The target is a bacterial four helix bundle protein: MEKSSSCGFEGLVVWQKAHQFVLDVYKKTKLYPKEELFGLTSQYRRAAVSIAANIAEGYGKKGLNDKLRFYNISEGSINECRYYIILSRDLEYVNVADSESLYTELTTVQKLLFSYSQTIKRNSLSPNPQLQTPNSQLQTPNS

The starting antibody Fv, numbered sequentially along each chain: VH: QVQLVQSGAEVKKPGSSVKVSCKASGGTFSSYYLHWVRQAPGQGLEWIGRILPFSGITNYNQKFKGRATITADKSTSTAYMELSSLRSEDTAVYYCARSDWDGGNTLAYWGQGTLVTVSS VL: QIQLTQSPSSLSASVGDRVTITCSASSSVSRFYWYQQKPGKAPKAWIYYASNLESGVPSRFSGSGSGTDYTLTISSLQPEDFATYYCQQIYLGIRTFGGGTKVEIK

A model of the two together, with the target as the first chain:
Amino acid sequence: MEKSSSCGFEGLVVWQKAHQFVLDVYKKTKLYPKEELFGLTSQYRRAAVSIAANIAEGYGKKGLNDKLRFYNISEGSINECRYYIILSRDLEYVNVADSESLYTELTTVQKLLFSYSQTIKRNSLSPNPQLQTPNSQLQTPNS
Amino acid sequence: QVQLVQSGAEVKKPGSSVKVSCKASGGTFSSYYLHWVRQAPGQGLEWIGRILPFSGITNYNQKFKGRATITADKSTSTAYMELSSLRSEDTAVYYCARSDWDGGNTLAYWGQGTLVTVSS
Amino acid sequence: QIQLTQSPSSLSASVGDRVTITCSASSSVSRFYWYQQKPGKAPKAWIYYASNLESGVPSRFSGSGSGTDYTLTISSLQPEDFATYYCQQIYLGIRTFGGGTKVEIK
């Protein structure tokens, strides 16, 4: 029954890296003080989940503008998590080494999301008259 | 084998400033918060502030905000605490200390202390 | 900024006595610590997270409490326990110390 050649959003490298970041956030925030459970812990986890969830939702949309809207929400959540990484370090909930590791993970997700969004934008423009030509030098505008 | 070695004792006049140094060895200087704590003769411990050398971000006890300045030089693994507008009640032993992640952010490593005497 | 009030400021006790030191915070804290200091020495980390003994701390020491009220107990005082004990907390990167409790030989 696994005739499908698609893994859905789970096949996207950007989603896989975002999901791994979510798991690492849950692992680190488990050690946060209990007073943060409905404060920073909750807010950080929500923002981290939002990165992966909006990638998955954008994957399921058919229109270019709808896809990019959800990927933009993911980018906003990436920046929110950058702040939480810095805040967690400065509150001494996460040491410098682990903070830098999480920051690097998140940067990888951001770069992959940008790359993927550019690919989606480029592919959506390819069926235009320009894509019907054999000219491989044709460039699509970057949004 | 973390070691914190502080500059020598100082005698200062009221109204002047003092700058105490703390050279760290035996670890990654930039990755750990460096703290300053003082103790006046026969008195309790008083936290002055901290720095994370990695980022340069500082936090101060409100009592010392505006008079204390904590800095770090990563190239020499040395932290500094400068206290301005000195008064006789600033006479104290000034300690640097480093927190320890393994002990739950305890101030685990302490320098030998620097006596600062403020007298006319 | 959170204030810590230790009680008593000093006490006299005999070897073998049970000693209790209290520390009250002006508002709730979650990261709470105890230090021991002997004359002429830098403080030593003693108890972290309210109740966990640092390595090398004798089992006659215990810590308890949560929120605003914390306690250090020595079940049977020994000669090497005569020292000053300080409570300390961390909130938003800020540390505050209690005023200290000097434990003296009666």

All structures and effects described here are a model's predictions, plausible but untested by experiment.

The first design carries heavy p.Phe54Ala, at a CDR-H2 ring that rests against target Val96 and Glu100. It is predicted to bind far worse than the starting antibody, which remains the template. The model finds no reliable placement for it, probably because a methyl group cannot cover the surface that the ring buries.

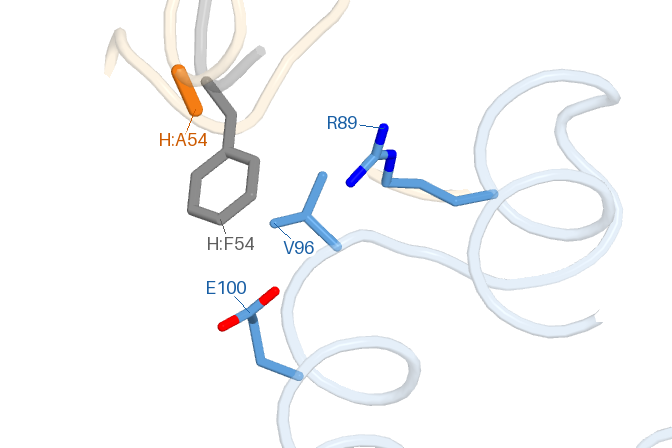
Heavy p.Phe54Ala is overlaid on the template's pose, with the old side chain in gray, the new one in orange, and target Arg89, Val96 and Glu100 in blue. Here and below, any dashes link polar atoms that lie close in one sampled model; only those that persist from model to model count as bonds in the text.

Heavy p.Ser31Asp changes a CDR-H1 serine that touches target Val96. The mutation is predicted to boost binding and enters the template. Aspartate touches the same valine, so the contacts do not explain the gain.

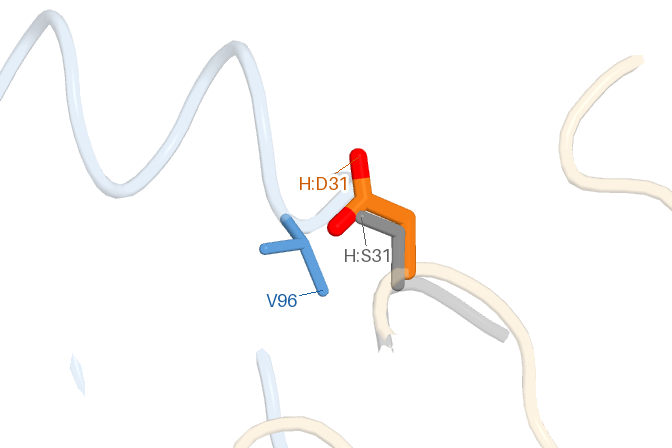
Heavy p.Ser31Asp is shown with target Val96.

Heavy p.Ser55Asp replaces a CDR-H2 serine that only grazes target Arg89. Predicted binding is much worse, and the serine stays. No dependable complex emerges. Although an acid might seem suited to a nearby arginine, this spot may lack the room or solvent exposure that a carboxylate needs.

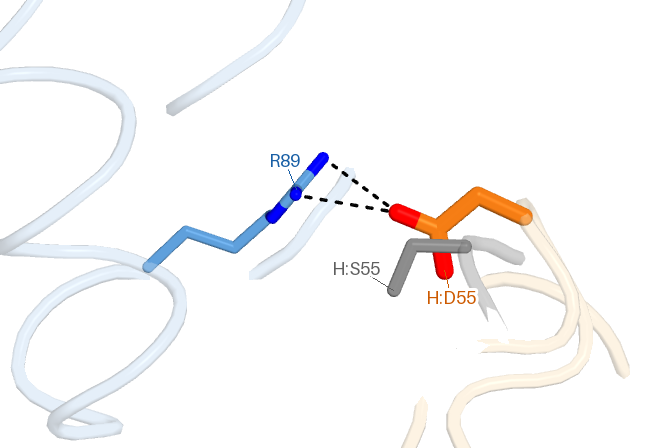
Heavy p.Ser55Asp is shown with target Arg89.

The next design pairs heavy p.Leu52Ile with heavy p.Asn105Phe. The CDR-H2 leucine lies against target Arg89 and Val96, and the CDR-H3 asparagine against target Glu92. The pair is predicted to bind better, and both mutations join the template. Heavy Ile52 now meets target Asp90, while heavy Phe105 spans target Glu92, Tyr93, Val94 and Asn95. Heavy Tyr33 gains contact with target Val96 and a hydrogen bond to the target Val94 backbone, and light Ser30 reaches target Pro33. In exchange, heavy Arg50 loses its hydrogen bond to the target Asp90 backbone, and heavy Trp101 leaves target Glu92 and Val94. The ring's broad coverage plausibly helps, but this design cannot separate the two mutations.

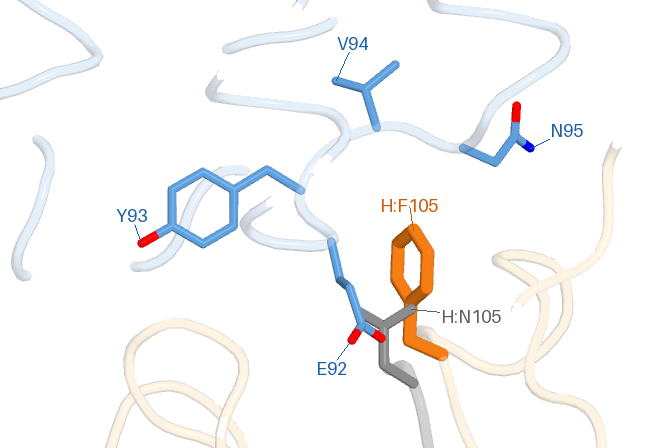
Heavy p.Asn105Phe is shown with target Glu92, Tyr93, Val94 and Asn95.

Heavy p.Trp101Asn exchanges a CDR-H3 indole leaning on target Asn95 for a small amide. Predicted binding is about the same, so the template keeps tryptophan. The asparagine still touches target Asn95 and adds a hydrogen bond to it, while light Arg31 moves its backbone hydrogen bonding from target Leu31 to Leu91 and Glu92. The indole seems dispensable here, perhaps because polar contacts make up for it.

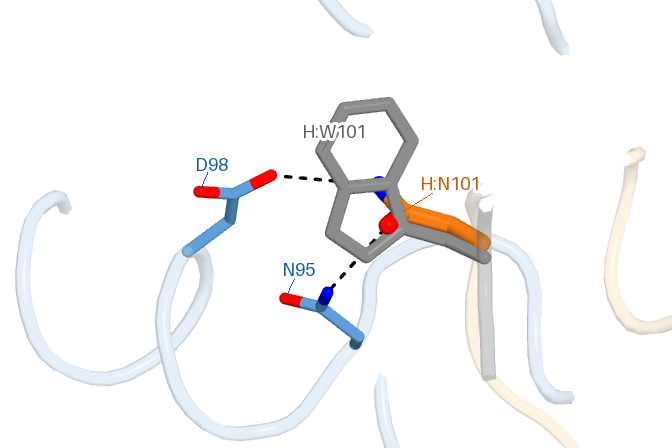
Heavy p.Trp101Asn is shown with target Asn95 and Asp98.

In CDR-H2, heavy p.Ile57Asn alters a side chain that sits against target Asp90. This design is predicted to bind better and becomes the template. Asparagine keeps the contact, and heavy Arg50 regains its hydrogen bond to the target Asp90 backbone. A polar group is probably a better neighbor for that acid than a hydrocarbon is.

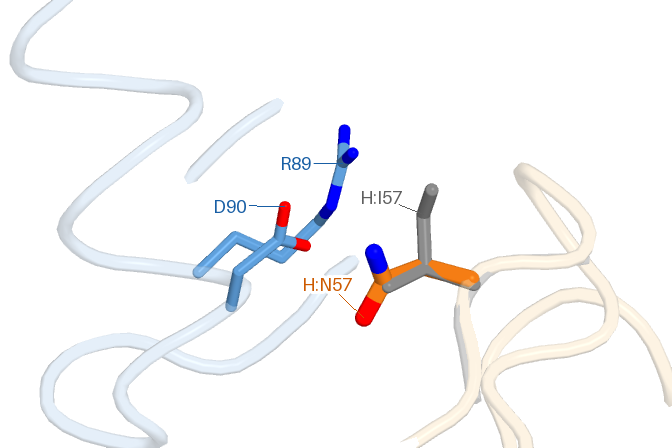
Heavy p.Ile57Asn is shown with target Arg89 and Asp90.

Heavy p.Phe105Leu replaces the ring lying along target Glu92 through Asn95. The mutation is predicted to diminish binding and is dropped. Leucine reaches only target Glu92. Heavy Trp101 picks up hydrogen bonds to the target backbone, but heavy Tyr33 loses those it makes to target Arg89 and Val94, and heavy Asp31 leaves target Val96. Since the original asparagine also reaches only Glu92, a large flat ring appears to fit this stretch best.

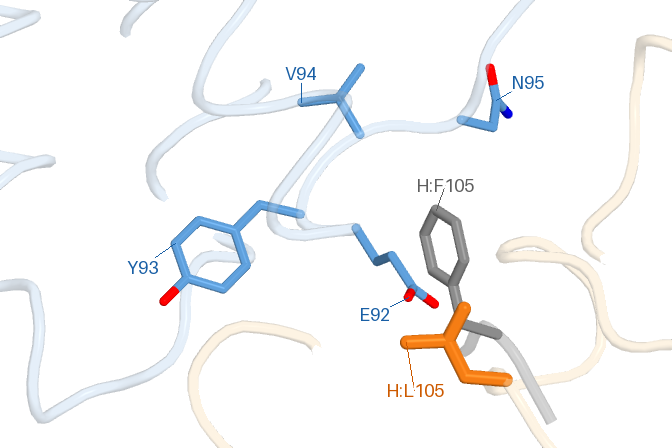
Heavy p.Phe105Leu is shown with target Glu92, Tyr93, Val94 and Asn95.

Heavy p.Phe54Glu comes together with light p.Ser30Tyr. The phenylalanine covers target Val96 and Glu100, while the CDR-L1 serine touches target Pro33 and hydrogen-bonds to target Glu35. The design is predicted to bind far worse, and neither mutation is kept. Heavy Glu54 sits close to the like charge of target Glu100, and light Tyr30 touches target Pro33 and Tyr93 without the bond to Glu35. Heavy Asp31, Tyr33 and Phe105 also lose contacts. Repulsion and loss of the heavy Phe54 ring are likely causes, consistent with the alanine result, though the tyrosine may contribute.

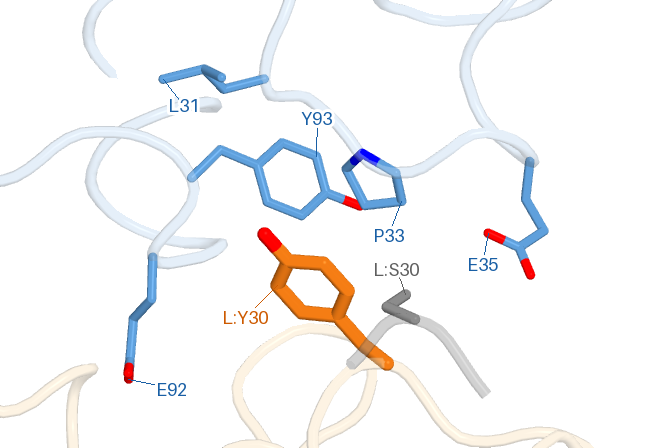
Light p.Ser30Tyr is shown with target Leu31, Pro33, Glu35, Glu92 and Tyr93.

Light p.Ile90Thr shortens a CDR-L3 side chain in contact with target Glu92. The model predicts little change in binding, and the template stands. Threonine hardly reaches the glutamate, suggesting that this contact contributes little.

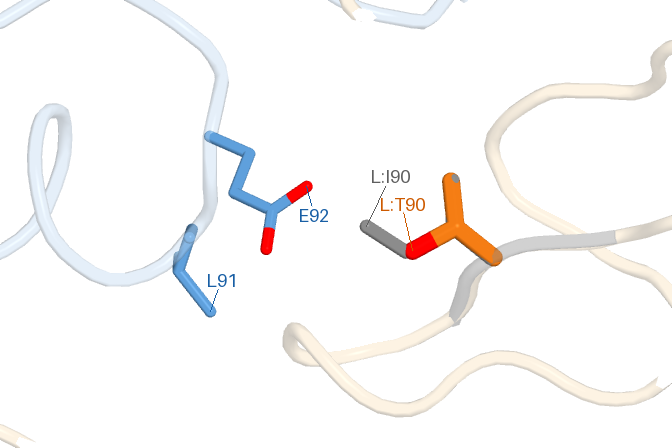
Light p.Ile90Thr is shown with target Leu91 and Glu92.

Heavy p.Asp102Ser and light p.Tyr91His change a CDR-H3 aspartate with no lasting target contact and a CDR-L3 tyrosine that brushes target Glu35. Binding is predicted to stay about level, so neither is adopted. The serine likewise has no steady partner, and the histidine only skims Glu35. Light Arg31 again shifts from the target Leu31 backbone to that of Leu91 and Glu92, and light Ile90 leaves target Glu92. Both mutated positions seem peripheral.

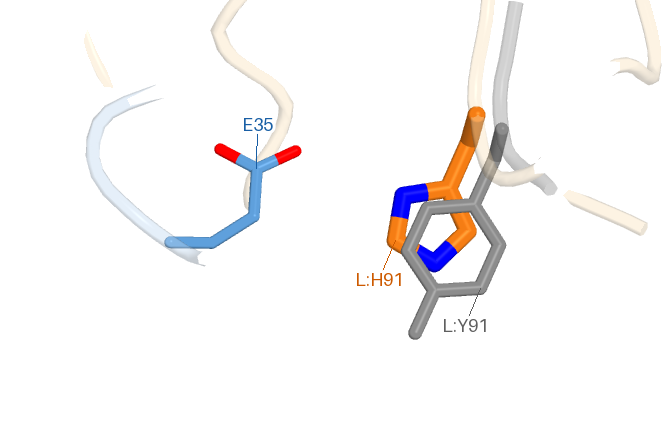
Light p.Tyr91His is shown with target Glu35.

Light p.Arg95Leu replaces the CDR-L3 arginine that forms a salt bridge with target Glu92. It is predicted to diminish binding sharply, and the arginine is retained. The model cannot settle on a bound arrangement. Leucine offers neither charge nor side-chain hydrogen bonds, which probably leaves the glutamate poorly compensated within the interface.

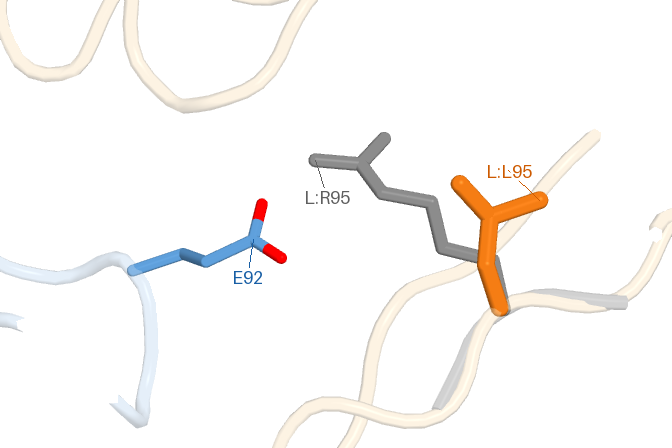
Light p.Arg95Leu is overlaid on the template's pose, with target Glu92.

Heavy p.Arg50His changes a CDR-H2 arginine that also pairs with target Glu92 and hydrogen-bonds to the target Asp90 backbone. This design is predicted to bind much worse and is set aside. Its position on the target is uncertain. Histidine, shorter and mostly neutral, is unlikely to sustain either interaction.

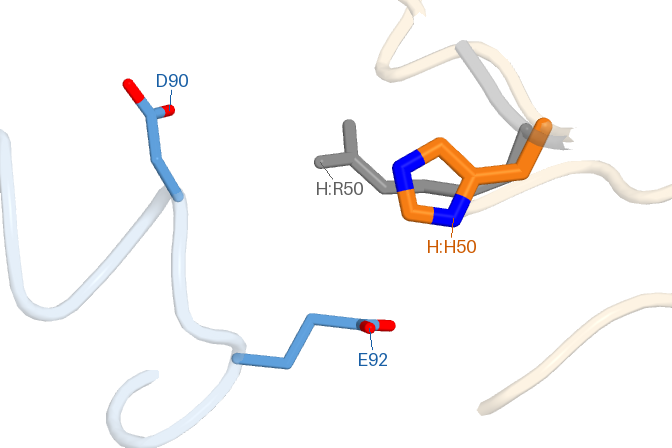
Heavy p.Arg50His is shown with target Asp90 and Glu92.

Light p.Ile90Arg puts a long, positive side chain where isoleucine touches target Glu92. Predicted binding is essentially unchanged, and isoleucine stays. The arginine keeps the contact and hydrogen-bonds to the glutamate's backbone, but forms no salt bridge. Heavy Arg50 and light Arg95 may already satisfy that charge.

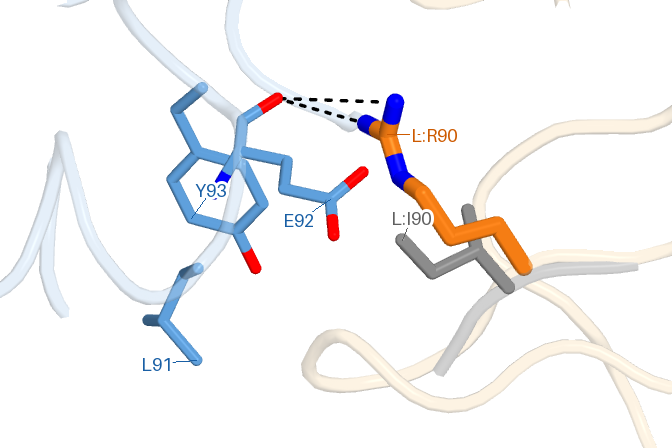
Light p.Ile90Arg is shown with target Leu91, Glu92 and Tyr93.

Heavy p.Phe105Glu is combined with light p.Arg31Val. The ring runs along target Glu92 through Asn95, and the CDR-L1 arginine touches target Pro33 and hydrogen-bonds to the target Leu31 backbone. Together they are predicted to diminish binding greatly, so the template is unchanged. No trustworthy complex is available to inspect. Placing an acid near target Glu92 in place of the ring could be costly, as could losing the arginine's hydrogen bond, and their shares are unknown.

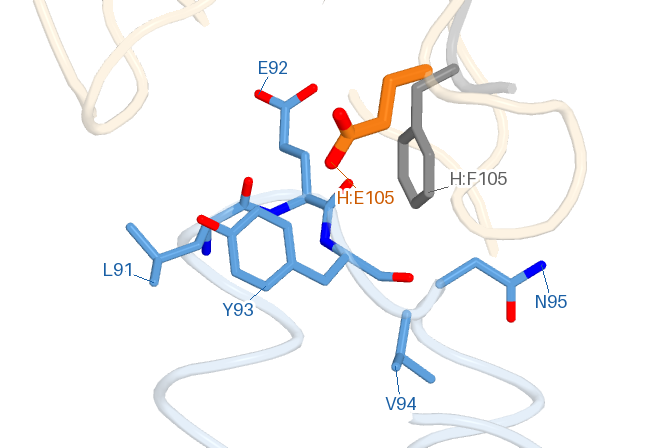
Heavy p.Phe105Glu is overlaid on the template's pose, with target Leu91 through Asn95.

Heavy p.Asn57Thr and light p.Ile90Leu alter residues touching target Asp90 and Glu92, respectively. The design is predicted to bind about as well as the template and is not carried forward. Threonine only brushes Asp90, while leucine maintains contact with Glu92. This fits a preference for small polar residues at heavy position 57 and broad tolerance at light position 90.

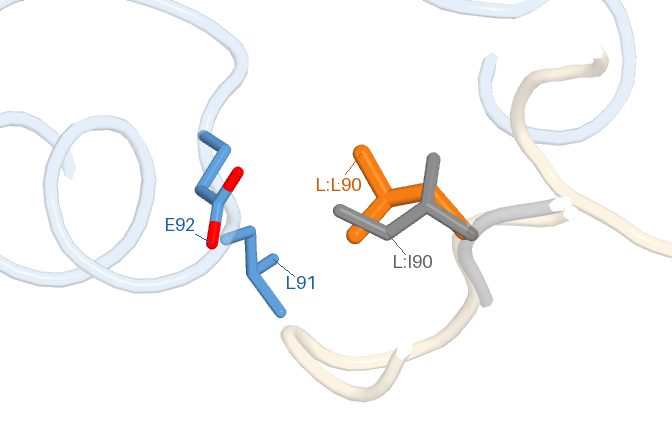
Light p.Ile90Leu is shown with target Leu91 and Glu92.

The best design carries heavy p.Ser31Asp, p.Leu52Ile, p.Ile57Asn and p.Asn105Phe. Its interface is modelled with confidence, and it is predicted to bind far better than the starting antibody.

Its sequence: VH: QVQLVQSGAEVKKPGSSVKVSCKASGGTFSDYYLHWVRQAPGQGLEWIGRIIPFSGNTNYNQKFKGRATITADKSTSTAYMELSSLRSEDTAVYYCARSDWDGGFTLAYWGQGTLVTVSS VL: QIQLTQSPSSLSASVGDRVTITCSASSSVSRFYWYQQKPGKAPKAWIYYASNLESGVPSRFSGSGSGTDYTLTISSLQPEDFATYYCQQIYLGIRTFGGGTKVEIK

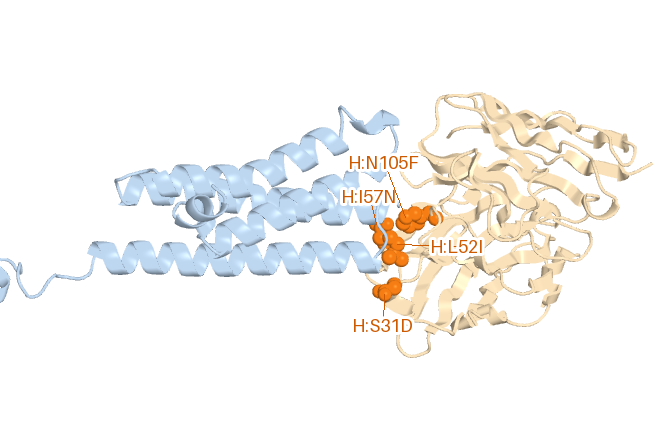
The whole final complex is shown with the target in pale blue, the binder in pale orange, and side chains that differ from the start as orange spheres.

The predictions favor a binder that surrounds target Glu92 with arginines at heavy position 50 and light position 95, and covers the adjoining surface with aromatic rings. Heavy Phe105 lies along target Glu92 through Asn95, and heavy Phe54 over target Val96 and Glu100. Heavy Tyr33 adds hydrogen bonds to the target backbone, though no mutation tests it. A small polar residue is favored at heavy position 57, beside target Asp90, as is aspartate at heavy position 31, for unclear reasons. Heavy Ile52 is supported only in combination with heavy Phe105.

Heavy positions 101 and 102 and light positions 90 and 91 accept the substitutions tried without predicted gain. The model argues against replacing either salt-bridging arginine, shrinking either phenylalanine, or placing aspartate at heavy position 55. Acids at heavy positions 54 and 105, near the target's glutamates, also look unfavorable, although each appears only alongside a light-chain mutation.